The starting design is a 124-residue nanobody set against a bacterial ABC transporter ATP-binding protein.

Target sequence: MAGPVISARELSLVFQTADAPVYALSKVNLEVEDGDFVSFIGPSGCGKTTLLRVIADLEQATSGAITVNGMTPQEARLKRAYGYVFQAPALYPWRTVERNVGLPLEIMGLDHAPERIERNLELVNLKGFEKKYPWQLSGGMQQRVSIARALAFDPKLLLMDEPFGALDEIVRDKLNQQLLELWDRTKKTVVFVTHSIPEAVFLSTKIVVMSPRPGRIIDVIETNLPKNRTLDIRETPEFLAIAHRVREGLKAGHSYED

Starting nanobody: QVQLQQSGGGLVQAGGSLRLSCAASGRTSRLLDYGWFRQAPGKEREFVGGIEREDGRRTYADSVRGRFTISRDDAKATVYLQMNSLKPEDTAVYYCATDGYGLGYIFGMIFLIWGQGTQVTVSS

Numbering runs sequentially along each chain, not by an antibody scheme. All structures and outcomes here are computed predictions, plausible but unverified by experiment.

The nanobody's framework residues F37 and F47 rest on target P93 and W94. Binder D33 in CDR1 and T59 in CDR2 hydrogen-bond to that tryptophan, while D33 forms a salt bridge with target R95, and binder E52 with target R95 and R99. CDR3 stretches across target R77, Y82, Y84, Y92 and M108. Each mutant is compared with the parent sequence, meaning the best design so far.

## Mutant 1: positions 35 and 59

The predicted affinity conferred by G to D at position 35 and T to D at position 59 trails far behind that of the parent sequence. In the parent, binder G35 in CDR1 grazes target W94, while T59 bonds to the W94 backbone and lies against target Y133. The mutant cannot be placed reliably. Burying charge beside these rings may be costly, though neither swap can be blamed alone. Both are dropped.

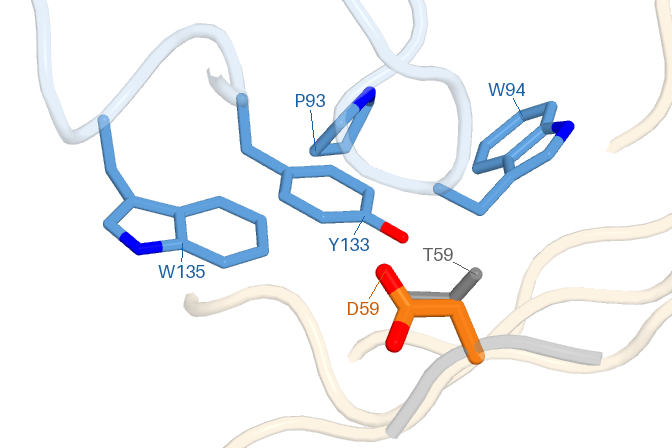
T to D at position 59, overlaid on the parent's pose, with the old side chain gray, the new one orange, and target P93, W94, Y133 and W135 blue. These views use one predicted model apiece and draw its polar contacts as dashes; the text follows the consensus of the predictions, so the two can differ.

## Mutant 2: positions 107 and 111

Note that F to G at position 107 with F to L at position 111 is expected to strengthen the complex. In CDR3, binder F107 leans on target Y82 and Y84, whereas glycine makes a backbone-to-backbone hydrogen bond with Y84. Binder L111 reaches target F86, where F111 has no stable partner, and binder I106 gains target L58 and Y84. Shedding bulk probably lets the loop settle closer. This mutant becomes the parent sequence.

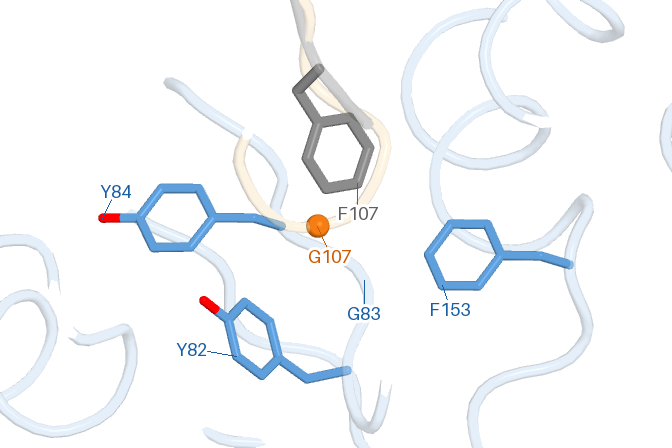
F to G at position 107, with the old binder overlaid on the new pose, beside target Y82, G83, Y84 and F153.

## Mutant 3: positions 35 and 55

With G to D at position 35 and D to G at position 55, modelled binding greatly underperforms the parent sequence. No dependable pose emerges. Aspartate again replaces the glycine beside target W94, and CDR2 gives up the side chain that pairs with target R99. Either could contribute, and the parent stays.

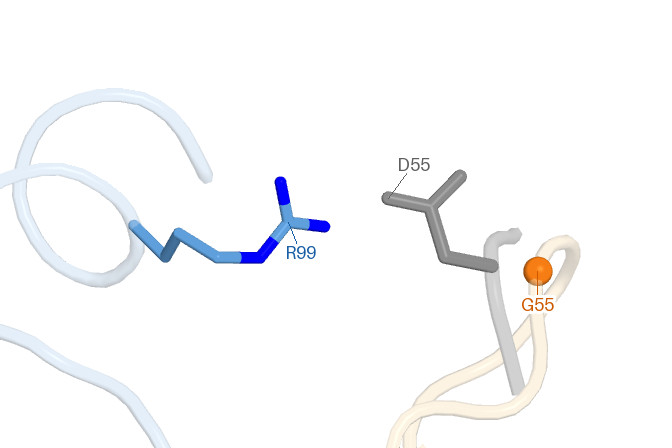
D to G at position 55, overlaid on the parent's pose, near target R99.

## Mutant 4: positions 102 and 112

The mutant with G to N at position 102 and L to I at position 112 is set against the parent sequence, and its computed binding is inferior. CDR3 position 102 has no lasting contact either way. Binder L112 touches target Y92 and W94, but isoleucine keeps only Y92, and binder I110 loses its backbone hydrogen bond to that tyrosine. Leucine's branching may fit better here. Neither swap is kept.

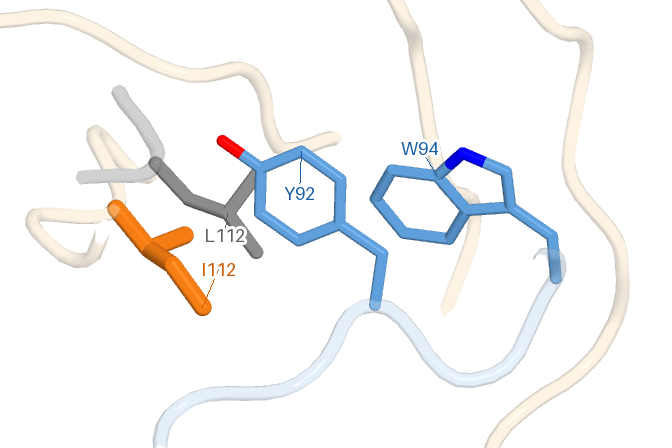
L to I at position 112, beside target Y92 and W94.

## Mutant 5: positions 33 and 53

Once D to Y at position 33 and R to Y at position 53 are made, the binder is predicted to grip far more loosely than the parent sequence. Its placement becomes uncertain. In the parent, binder D33 bonds to target W94 and R95, and R53 in CDR2 touches target I107. Tyrosine cannot supply D33's charge, and any relief of repulsion between binder R53 and target R95 appears insufficient. The parent stands.

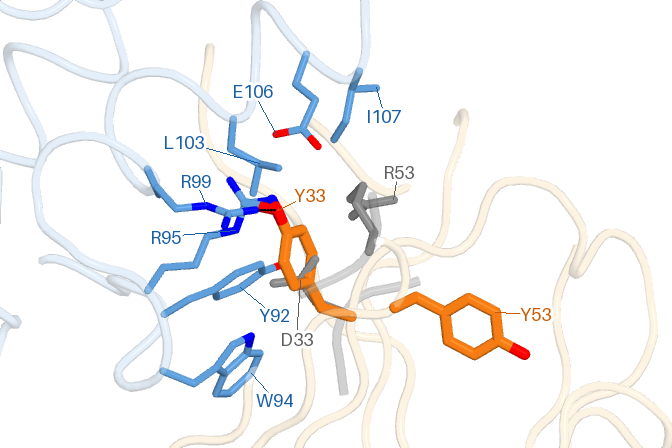
D to Y at position 33 and R to Y at position 53, among target Y92, W94, R95 and I107.

## Mutant 6: positions 33 and 35

Following D to V at position 33 and G to V at position 35, the target is expected to be bound much worse than by the parent sequence. There is no trustworthy pose to inspect. Valine cannot reproduce aspartate's polar bonds to target W94 and R95, and at position 35 it may crowd W94. Both swaps are discarded.

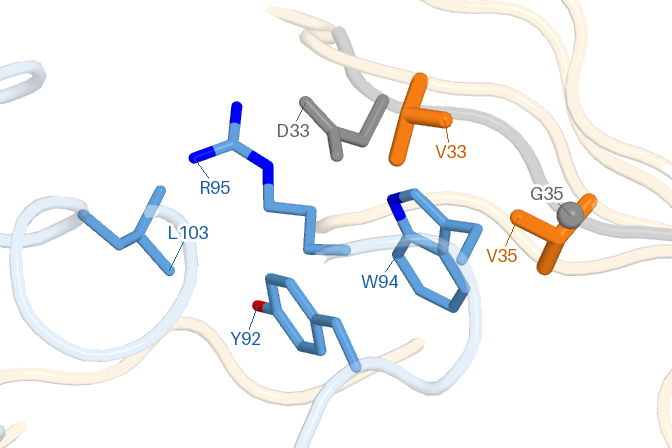
D to V at position 33 and G to V at position 35, near target Y92, W94, R95 and L103.

## Mutant 7: positions 35 and 112

The modelled affinity conferred by G to H at position 35 and L to F at position 112 falls far below the parent's. The nanobody shifts, and both positions leave target W94 for target I107. Binder D33 loses target W94 and R95, which binder E44 now touches. The larger rings probably do not fit the original arrangement, and neither is retained.

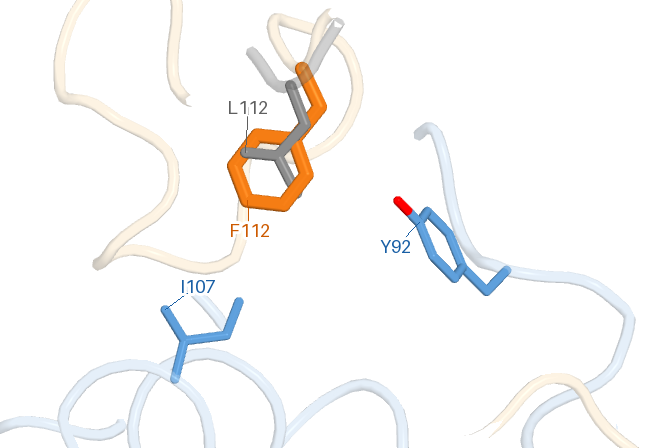
L to F at position 112, with the old binder overlaid on the new pose, near target Y92 and I107.

## Mutant 8: positions 53 and 59

R to S at position 53 with T to F at position 59 is expected to weaken the complex greatly. Serine gives up target I107 and only brushes target R99. Phenylalanine still meets target W94 and Y133 but lacks the hydroxyl that bonds to the W94 backbone. Binder E52 also loses its salt bridge to target R95. The two swaps' effects cannot be separated, and the parent remains.

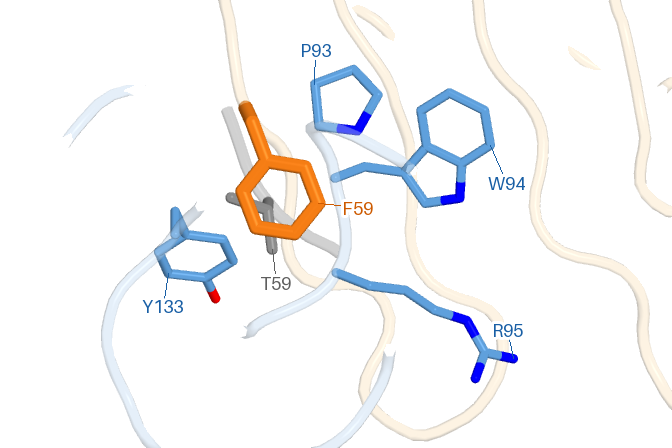
T to F at position 59, beside target P93, W94, R95 and Y133.

## Mutant 9: positions 59 and 102

With T to V at position 59 and G to E at position 102, predicted binding roughly parallels the parent sequence. Valine, shaped like threonine, loses the hydrogen bond but nestles against target W94, Y133 and now W135. Position 102 still has no steady partner. Binder E52 again loses its bridge to target R95, so those shared losses seem insufficient to explain mutant 8. Neither swap carries forward.

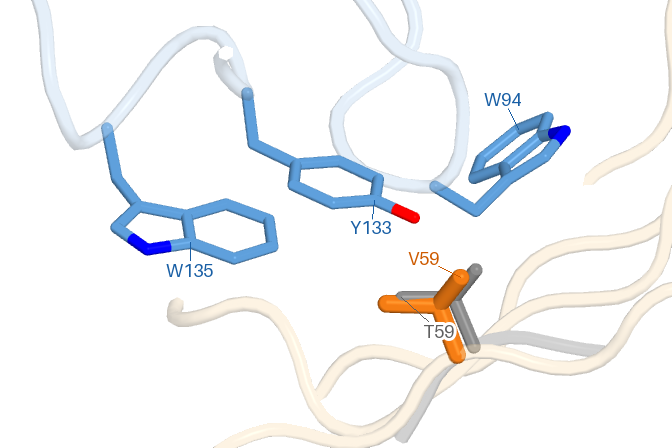
T to V at position 59, beside target W94, Y133 and W135.

## Mutant 10: positions 52 and 109

Set against the parent sequence, the mutant with E to D at position 52 and M to Q at position 109 shows superior computed binding. The shorter acid keeps its bridges to target R95 and R99. In CDR3, methionine simply rests on target F86 and A90; glutamine retains F86 and hydrogen-bonds to target S146, R149 and the backbones of Y84 and S146. Binder I51 also gains a backbone hydrogen bond to target W94, and binder E54 a salt bridge to target R99. Satisfying the polar groups around Q109 plausibly helps, although neither swap is tested alone. Both enter the parent sequence.

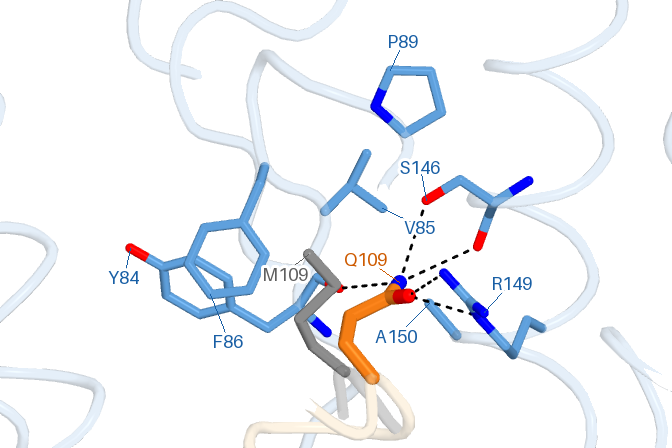
M to Q at position 109, among target Y84, F86, S146 and R149.

## Mutant 11: positions 50 and 52

Once G to A at position 50 and D to T at position 52 are made, the predicted grip is much looser than the parent's. In CDR2, alanine presses on target W94, which glycine only skims. Neutral threonine forfeits the bridges to target R95 and R99, and binder I51 loses its bond to W94. Lost charge pairing is a likely cause, perhaps with crowding. The parent is kept.

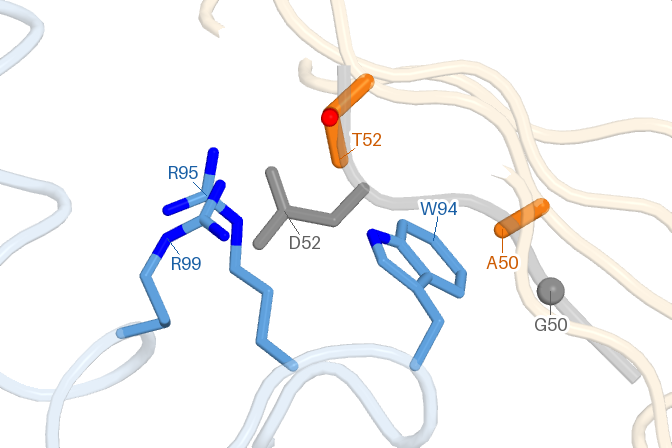
D to T at position 52 and G to A at position 50, near target W94, R95 and R99.

## Mutant 12: positions 53 and 111

Following R to K at position 53 and L to Y at position 111, the target is predicted to be bound far worse than by the parent sequence. Lysine preserves the salt bridge that binder R53 now makes with target E106. Tyrosine, however, loses target F86 and scarcely reaches target Y92, while binder I51 and T59 lose their hydrogen bonds to target W94. Together with the earlier F111, this suggests that rings fit position 111 poorly. Both swaps are dropped.

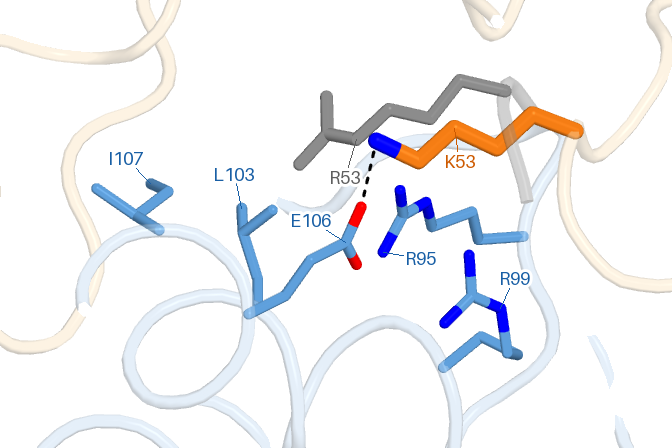
R to K at position 53, among target R95, R99, L103, E106 and I107.

## Mutant 13: positions 107 and 108

The computed affinity conferred by G to S at position 107 and G to Q at position 108 trails the parent's by a wide margin. Serine touches target Y82 but loses the backbone bond to target Y84. Glutamine meets target L58, whereas binder G108 sits lightly by target P104, R149 and F153. The glycine pair may permit a close approach that side chains obstruct. The parent is unchanged.

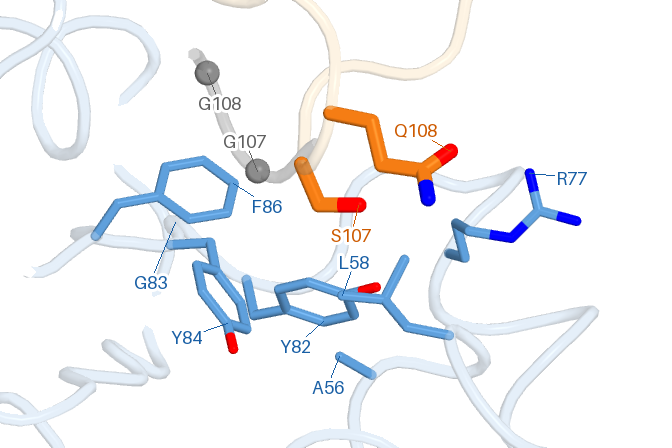
G to S at position 107 and G to Q at position 108, near target L58, Y82, G83 and Y84.

## Mutant 14: positions 101 and 108

Note that Y to Q at position 101 with G to M at position 108 is expected to weaken the complex. Glutamine loses the CDR3 tyrosine's contact with target I107. Methionine reaches well beyond glycine, touching target R80, P104, I107, M108 and F153, but binder Y105 loses target M108 and binder I51 its bond to target W94. The added packing apparently does not repay these losses, and neither swap is kept.

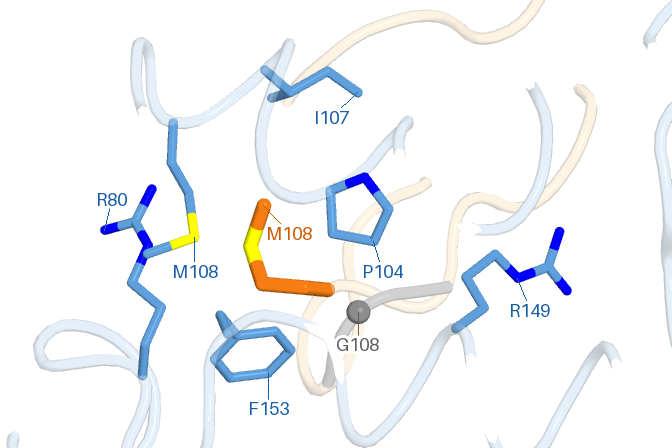
G to M at binder position 108, among target R80, P104, I107, M108, R149 and F153.

## Mutant 15: positions 33 and 53

With D to N at position 33 and R to K at position 53, modelled binding greatly underperforms the parent sequence. Asparagine stays against target W94 but loses the hydrogen bond to it and the salt bridge to target R95. This time lysine fails to hold target E106. Since asparagine matches aspartate in size, charge may matter at position 33, though lysine could share the blame. The parent stays.

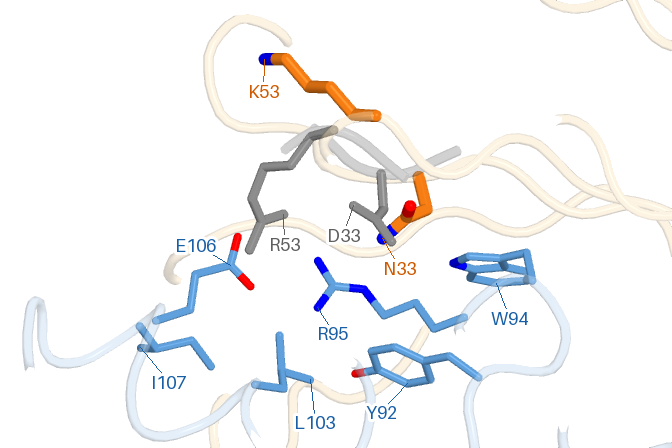
D to N at position 33 and R to K at position 53, near target W94, R95, E106 and I107.

## The resulting design

The best design is mutant 10, predicted to bind far better than the start. It carries E to D at position 52, F to G at position 107, M to Q at position 109 and F to L at position 111.

Final sequence: QVQLQQSGGGLVQAGGSLRLSCAASGRTSRLLDYGWFRQAPGKEREFVGGIDREDGRRTYADSVRGRFTISRDDAKATVYLQMNSLKPEDTAVYYCATDGYGLGYIGGQILLIWGQGTQVTVSS

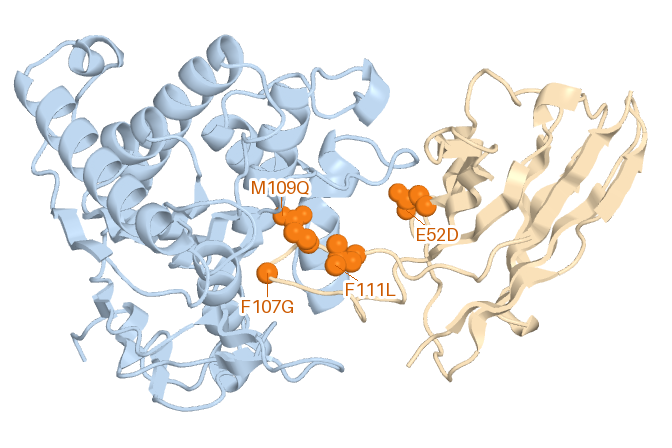
The whole final complex, with the target pale blue, the binder pale orange, and side chains that differ from the start as orange spheres.

## What this target wants

Because the swaps come in pairs, preferences at single positions are inferences. Around target P93 and W94, the predictions favor a snug surface of binder F37, F47 and L112, with glycine at 35 and a compact threonine or valine at 59. They favor acids at binder 33 and 52 facing target R95 and R99, and keeping arginine at 53 near target E106.

In CDR3, they favor glycines at 107 and 108, allowing backbone pairing with target Y84, glutamine at 109 for target S146 and R149, and leucine at 111 against target F86. They argue against neutralizing binder 33 or 52, adding side chains at 35, 107 or 108, and placing aromatic rings at 59, 111 or 112.